# An antibody Fv against a YolD-like protein

The target is a YolD-like protein from Cytophagales, and the sequence used may be just one domain of it. The site comprises strands bearing Trp, Phe and other nonpolar side chains, with neighboring helices and loops rich in charged residues.

Target sequence: MKTVEKIEKEQIKQLKFCRKEVLADKDARKKRDFDLMRAQALGNLLKNKVSITFETADEKVYQVQTTIWAVGSEFVCLKSDISIPINSIIEIE

Starting heavy and light variable domains: VH: EVQLQQSGAELVRPGALVKLSCKASGFTDDDITIHWVKQRPEQGLEWIGWINAYKGFLIYDPRFRGKASITADTSSNTAYLQLSSLTSEDAAVYYCATDDSSTSAPLAYWGQGTTLTVSA VL: DIQMTQSPSSLFASLGGKVTITCKASQDIGKDVAWFQHKPGKGPRLLIHYASRLAPGIPSRFSGSGSGRDYSFSISNLEPEDIATYYCLQYDFGMTFGGGTKLEIK

Backbone model:
Amino acid sequence: MKTVEKIEKEQIKQLKFCRKEVLADKDARKKRDFDLMRAQALGNLLKNKVSITFETADEKVYQVQTTIWAVGSEFVCLKSDISIPINSIIEIE
Amino acid sequence: EVQLQQSGAELVRPGALVKLSCKASGFTDDDITIHWVKQRPEQGLEWIGWINAYKGFLIYDPRFRGKASITADTSSNTAYLQLSSLTSEDAAVYYCATDDSSTSAPLAYWGQGTTLTVSA
Amino acid sequence: DIQMTQSPSSLFASLGGKVTITCKASQDIGKDVAWFQHKPGKGPRLLIHYASRLAPGIPSRFSGSGSGRDYSFSISNLEPEDIATYYCLQYDFGMTFGGGTKLEIK
């Protein structure tokens, strides 16, 4: 099990991502997609922060507490200039 | 050096439609975000929304849904703000702005503004 | 929607003095606060972002602080060019400007 490091969303700009899908299980990927859409919908109504756990190209695991501005087809937008590839997301809480 | 060049002043009739433009230059990456901001003397600054055409993001402040339409042409690095069903409340200066991607500073670079006048 | 309540709406101050402007958010927005200067006939100018970080080229007599819901912005050693309207901005979800503070210098 990899160590999870908590970071501020502004530090994400300096992280490197690869296009590798980090979830091998198809059901886990479906749950991630559902959790992202639910987080966006509830965030728009309640303005709640969520916890996003994700993996970078060097296989380090990070966690950020943030609102979600938008969920696209390939990226999640955390604020106007900060995004995370959906493929790199392990979990949303 | 980032520069935002906006289209010229507009004088329009109530009920009409107008399309304002904002051409961006001087960027070193392709992940730019263009914001639109409305300024009226007594109401201050109001964020309208933003677009990132490269990643496919478009968001409006709820107060501008149905009034504003933001689009972009990535081949010309130009964003557009279309305002419909114009009233005197829409008379304002409209700015485009973008973030500083290196520092994540919001709205770090601004256009010169476009004055919109709605005939009385 | 996240509201930003800016106080005061106007200020009078003396050259060389210090002023402080505050903004209160309707919910916890962390440090996603910026401060802008706006002069007639010009576009707004970014002064502070991430609650306390100076934008490039901004003198250190401008400062910001705060987190959670309560934020402060100060100008020390006031100069004549500081006559302007100042705005806070939240950018935690969407963007919301405060109502503005008009600064006059005597």

All structures were modelled, and each change in binding was judged by computation rather than at the bench. Numbering runs sequentially along each chain and follows no antibody scheme. Binder residues are marked heavy or light, and unmarked residues belong to the target. Each variant was built on the best design so far, called the working design, and compared with it.

## The light-chain loops

Light D28E with light M95D gave a poorer predicted binder, and the starting design stayed in place. Light position 28 had no steady target contact with either residue. Light Met95 had rested against Trp69, which Asp scarcely reached, and heavy Ile59 lost its hold on that ring too. Putting a short, charged side chain beside an aromatic surface was the likelier cause.

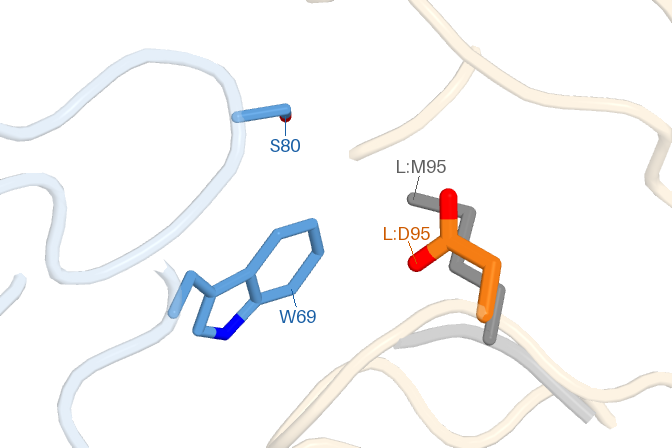
Light M95D with target Trp69 and Ser80, showing the old side chain in gray, the new one in orange and target residues in blue. Only one of the repeated predictions is pictured each time, with dashes for its possible hydrogen bonds; the text counts only contacts that most of the models share.

The pairing of light Y50F and light D92L was predicted to be tolerated but, offering no gain, was not kept. Light Phe50 lay against Glu10 as Tyr had. Light Leu92 gave up a salt bridge to Lys9, but leaned on Thr67 and retained the backbone hydrogen bonds to Thr67 and Trp69, which need no particular side chain.

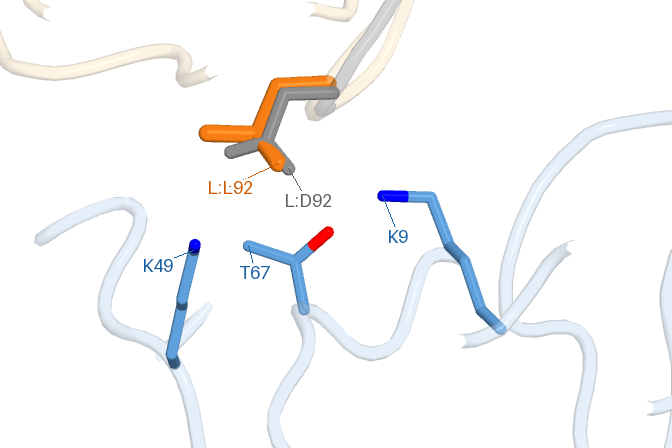
Light D92L near target Lys9, Lys49 and Thr67.

Light D32N plus light Y50M left predicted binding about level, so the working design stood. Light Asp32 had formed salt bridges with Lys9 and Lys79 while sitting close to the like charge of Glu10. Asn kept only a hydrogen bond to Lys79, and lost attraction may have been offset by lost repulsion. Light Met50 still touched Glu10.

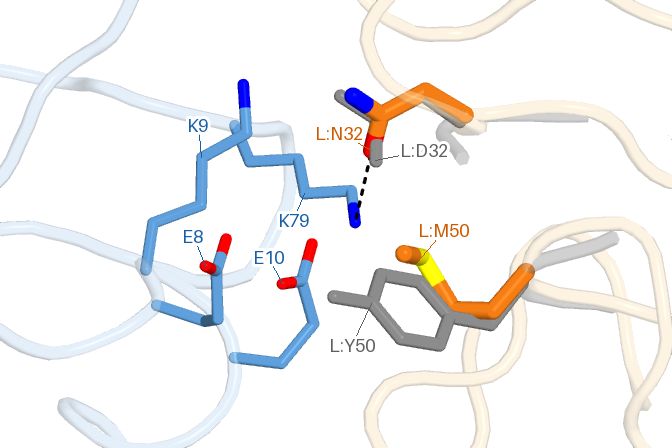
Light D32N and Y50M among target Glu8, Lys9, Glu10 and Lys79.

## The heavy-chain loops and the target's strands

Heavy F57Q together with light D32Q was predicted to be severely damaging and was dropped. Heavy Phe57, in CDR-H2, had covered a nonpolar patch of Ala70, Phe75, Val76 and Cys77. A polar amide would suit that patch badly, and light Gln32 removed a charge facing Lys9 and Lys79. The complex could not be modelled with confidence, however, so new contacts could not explain the result.

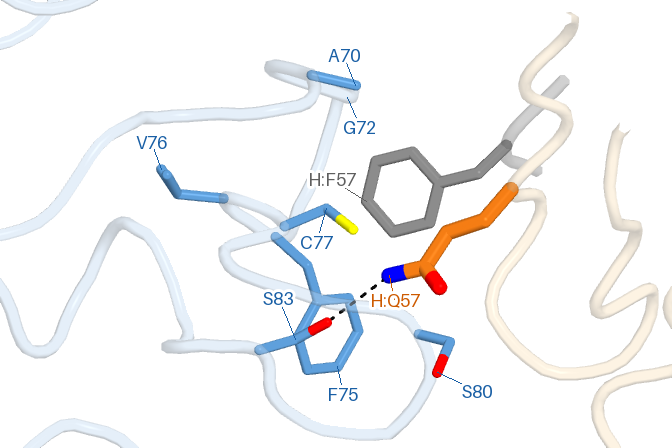
Heavy F57Q with target Ala70, Phe75, Val76 and Cys77.

In CDR-H3, heavy D99Y and heavy S104N were computed to be unfavorable and were set aside. Heavy Asp99 had hydrogen-bonded to Ser80, and heavy Ser104 to Asp81. Both bonds vanished, with heavy Tyr99 merely resting on Asp81 and heavy Asn104 grazing the surface. Removing the repulsion between heavy Asp99 and Asp81 apparently did not compensate.

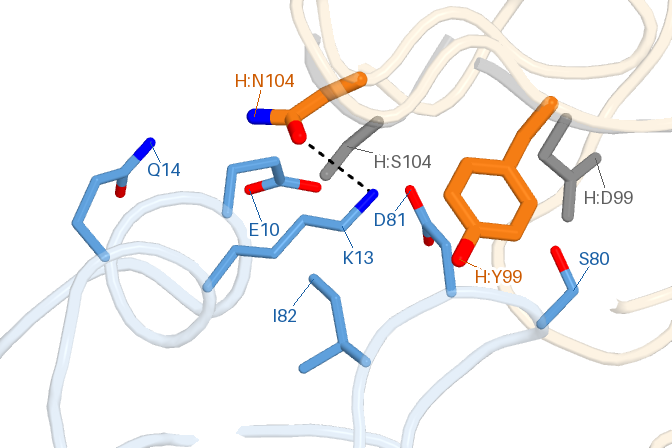
Heavy D99Y and S104N near target Lys13, Ser80 and Asp81.

Combining heavy F57L with heavy D99N produced a poorer predicted binder, also discarded. Heavy Leu57 reached only Cys77 within the nonpolar patch, while heavy Asn99 preserved the hydrogen bond to Ser80 but no longer pressed on Asp81. Either loss of packing could have mattered.

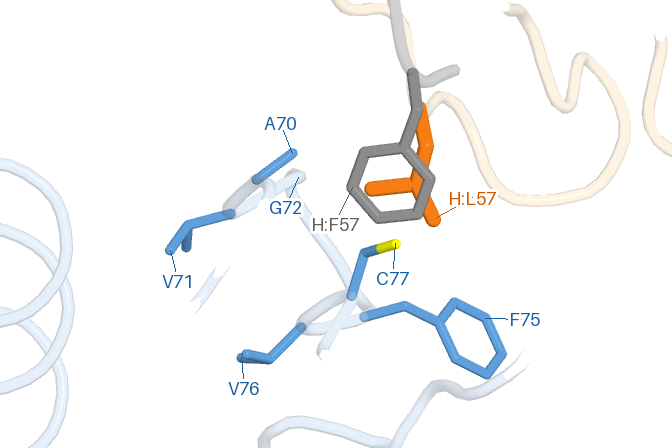
Heavy F57L beside target Ala70, Phe75, Val76 and Cys77.

A variant carrying heavy F57V and light Y50A was a much poorer predicted binder and went no further. Heavy Val57 touched Ala70 and Cys77 but fell short of Phe75 and Val76, and light Ala50 lost Glu10. Shrinking both aromatic side chains probably left too much surface uncovered.

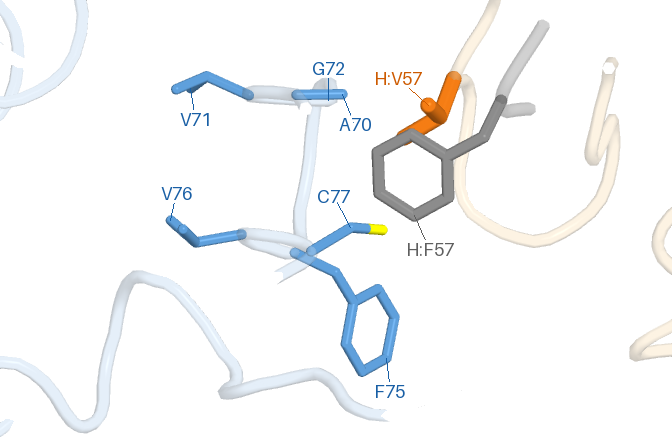
Heavy F57V facing target Ala70, Phe75, Val76 and Cys77.

Heavy K55S and heavy S101Y were predicted to be damaging and were not retained. Heavy Lys55 had lain along Phe75 and hydrogen-bonded to Ser83, whereas Ser made no lasting contact. Heavy Tyr101 kept the backbone hydrogen bond to Lys13 and added packing against Lys13 and Asp81, so the shortening of heavy position 55 seemed the more plausible cause.

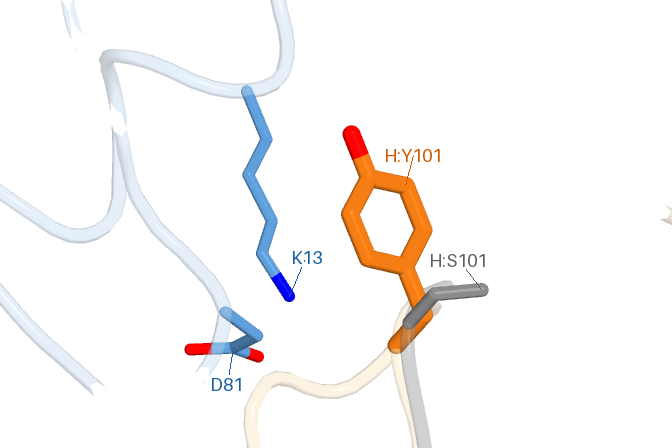
Heavy S101Y with target Lys13 and Asp81.

Heavy F57L, this time with light D92E, was predicted to be tolerated, leaving the working design unchanged. Here heavy Leu57 reached Ala70 and Phe75 as well as Cys77, and light Glu92 reproduced the salt bridge and backbone bonds of Asp. Leucine could apparently stand in for phenylalanine when it covered most of the patch.

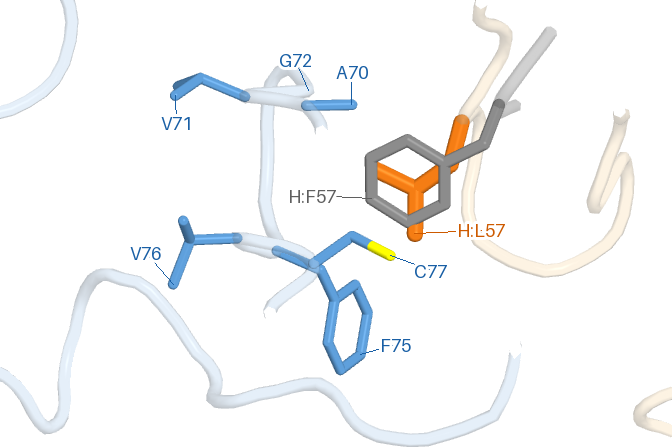
Heavy F57L near target Ala70, Phe75 and Cys77.

The swaps heavy D99Y and heavy S104G were computed to be unfavorable and were rejected. Heavy Tyr99 lay against Ser80 and Asp81 without a hydrogen bond, and heavy Gly104 had no side chain to bond with Asp81. As in the earlier tyrosine variant, bulk seemed an inadequate substitute for polar contacts.

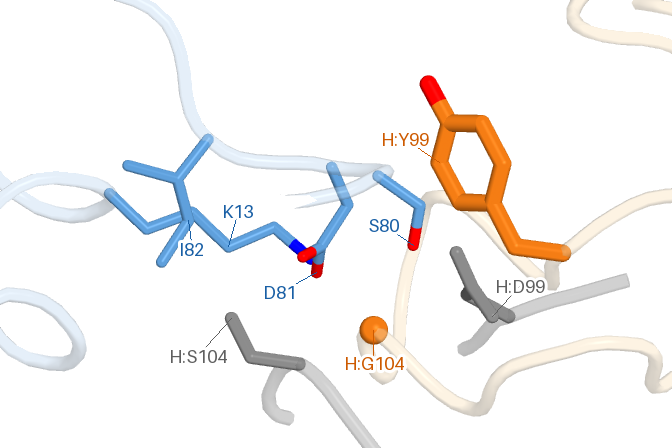
Heavy D99Y and S104G beside target Ser80, Asp81 and Ile82.

With heavy K55L and heavy I59V, predicted binding hardly moved, and neither swap was adopted. Heavy Leu55 stayed on Phe75 without bonding to Ser83, suggesting that reaching the ring mattered more than the bond or the positive charge. Heavy Val59 largely withdrew from Trp69, while heavy Trp47 gained contact with it and may have compensated.

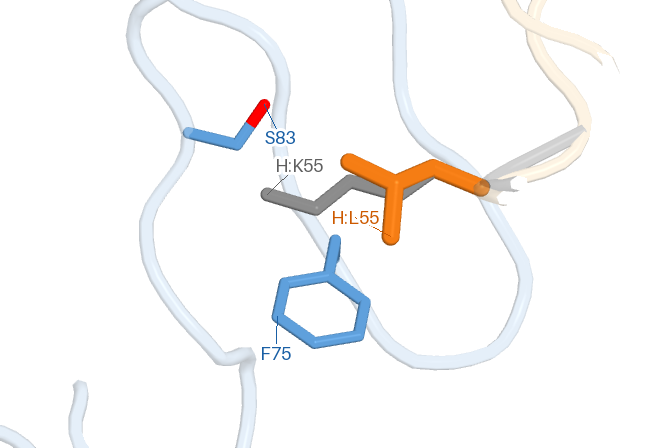
Heavy K55L with target Phe75 and Ser83.

## Around Lys79 and the charged helix

Light Y91D with light G94Q was predicted to be advantageous and became the working design. Light Tyr91 had simply rested against Lys79; Asp kept that contact and added a salt bridge. Light position 94 only brushed Trp69 before and after. Elsewhere, light Asp92 gained a salt bridge to Lys49, and heavy Ser104 settled against Ile82. Pairing an acid with Lys79 was an appealing explanation, though neither swap was tested alone.

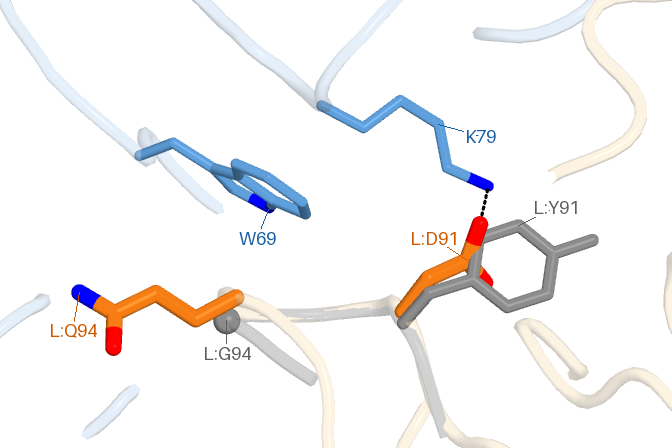
Light Y91D and G94Q near target Trp69 and Lys79.

Heavy F57D plus heavy S104R made a far poorer predicted binder, which was abandoned. Heavy Asp57 barely met the nonpolar patch, where a charge would be costly to bury. Heavy Arg104 left Ile82 to lie against Glu10 and Lys13, hydrogen-bonding to the Glu10 backbone. Light Tyr50 also lost a recently acquired hydrogen bond to Glu8, and light Asp92 its bridge to Lys49.

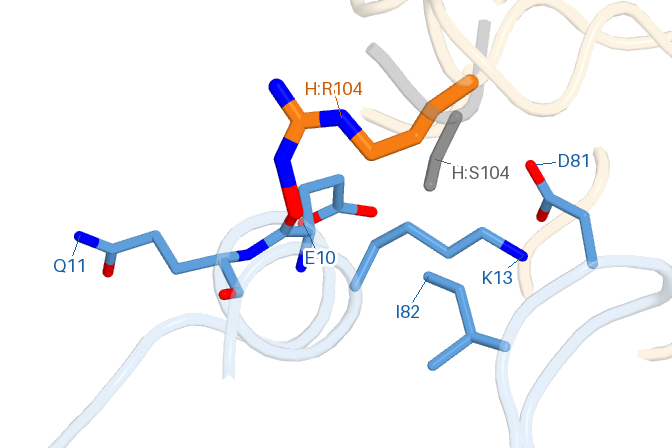
Heavy S104R among target Glu10, Lys13, Asp81 and Ile82.

Light Y50F and light D91K were computed to be strongly unfavorable, so the working design remained. No reliable arrangement of the complex emerged, leaving the cause uncertain. Phe lacked the hydroxyl that had bonded to Glu8, but had been tolerated in an earlier background. Suspicion fell more on light Lys91, which put a positive charge where an acid had paired with Lys79.

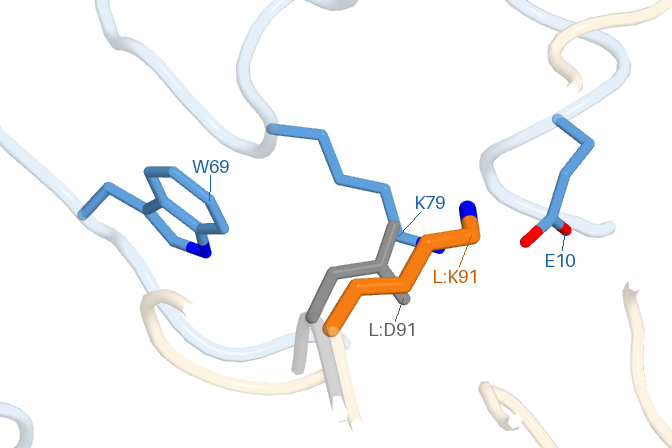
Light D91K with target Glu10, Trp69 and Lys79.

The variant with heavy K55E and light Y50R was a better predicted binder and took over as the working design. Heavy Glu55 kept the contact with Phe75 and the hydrogen bond to Ser83 despite the reversed charge. Light Arg50 replaced tyrosine's packing and hydrogen bond at Glu8 with a salt bridge, and both lay against and bridged to Glu10. Matching these acids with a base plausibly helped, although the heavy swap may have contributed.

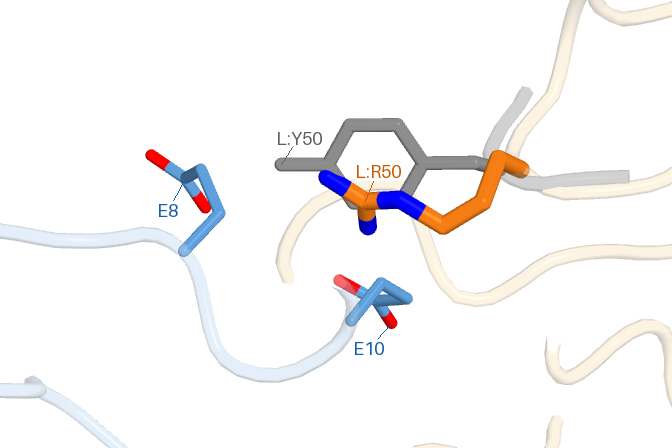
Light Y50R facing target Glu8 and Glu10.

Heavy E55G together with light D91G was predicted to be damaging and was not carried forward. Heavy Gly55 lost Phe75 and Ser83, while light Gly91 gave up the salt bridge and hardly touched Lys79. The result fitted a need for side chains at these positions without showing which mattered more.

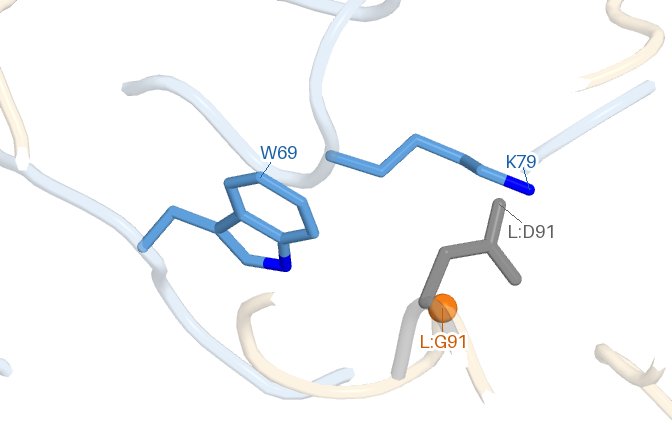
Light D91G near target Trp69 and Lys79.

In CDR-L1, light Q27N and light D32E were computed to be favorable and entered the working design. Light Asn27 still touched Lys47 but lost the hydrogen bond to its backbone. Light Glu32 bridged to Lys9 and Lys79 and sat near Glu10, just as Asp had. The contacts did not explain the gain, though the longer acid may have reached the lysines more comfortably.

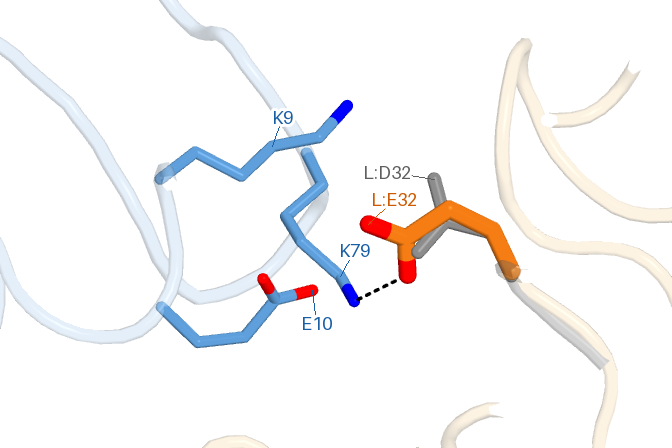
Light D32E among target Lys9, Glu10 and Lys79.

Light R50T with light D92R yielded a poorer predicted binder and was turned down. Light Thr50 lost the salt bridge and packing with Glu10. Light Arg92 kept its backbone bonds but faced Lys9 and Lys49 with a like charge, and neighboring light Phe93 came away from Ile68 and Trp69. Since neutral Leu had been tolerated earlier at light position 92, repulsion may have cost more than the missing bridges.

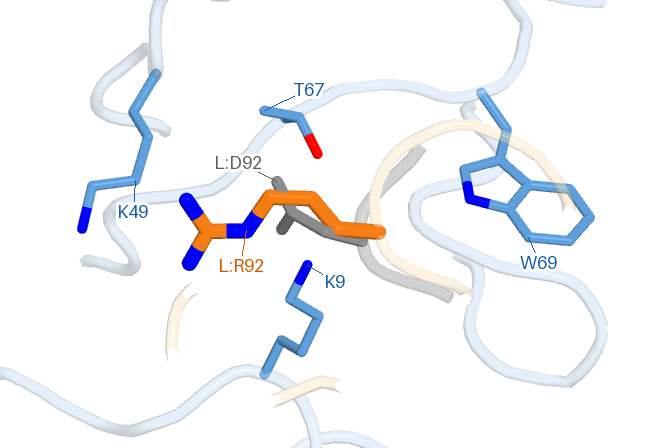
Light D92R with target Lys9, Lys49, Thr67 and Trp69.

## What this target wants

The best design overall carried heavy K55E and light Q27N, D32E, Y50R, Y91D and G94Q. It was a far better predicted binder than the start, and its interface was modelled with confidence.

Final sequences: VH: EVQLQQSGAELVRPGALVKLSCKASGFTDDDITIHWVKQRPEQGLEWIGWINAYEGFLIYDPRFRGKASITADTSSNTAYLQLSSLTSEDAAVYYCATDDSSTSAPLAYWGQGTTLTVSA VL: DIQMTQSPSSLFASLGGKVTITCKASNDIGKEVAWFQHKPGKGPRLLIHRASRLAPGIPSRFSGSGSGRDYSFSISNLEPEDIATYYCLQDDFQMTFGGGTKLEIK

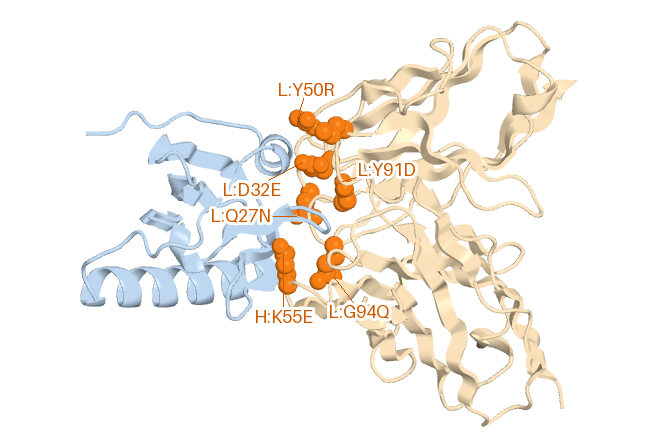
The whole final complex, with the target in pale blue, the binder in pale orange and side chains that differ from the start as orange spheres.

The predictions favored nonpolar cover for the strands. Heavy position 57 suited a large hydrophobic residue over Ala70, Phe75 and Cys77, with Phe the safest and Leu borderline. Heavy position 55 accepted Glu, Lys or Leu, all long enough to reach Phe75. Trp69 was surrounded by light Met95, heavy Ile59, and the unvaried heavy Trp50 and light Phe93.

Around the charged residues, the predictions favored complementary charges: Asp at light 91 for Lys79, Glu at light 32 for Lys9 and Lys79, and Arg at light 50 for Glu10. Light 92 anchored to Thr67 and Trp69 through its backbone and accepted an acid or Leu. In CDR-H3, the preferred designs kept heavy Asp99 bonded to Ser80 and a small Ser at heavy 104.

The choices to avoid, by these predictions, were positive charges at light 91 or 92, small or polar residues at heavy 57, very short ones at heavy 55 or light 50, Tyr at heavy 99 and Asp at light 95. Because swaps always came in pairs, each of these preferences remained an inference.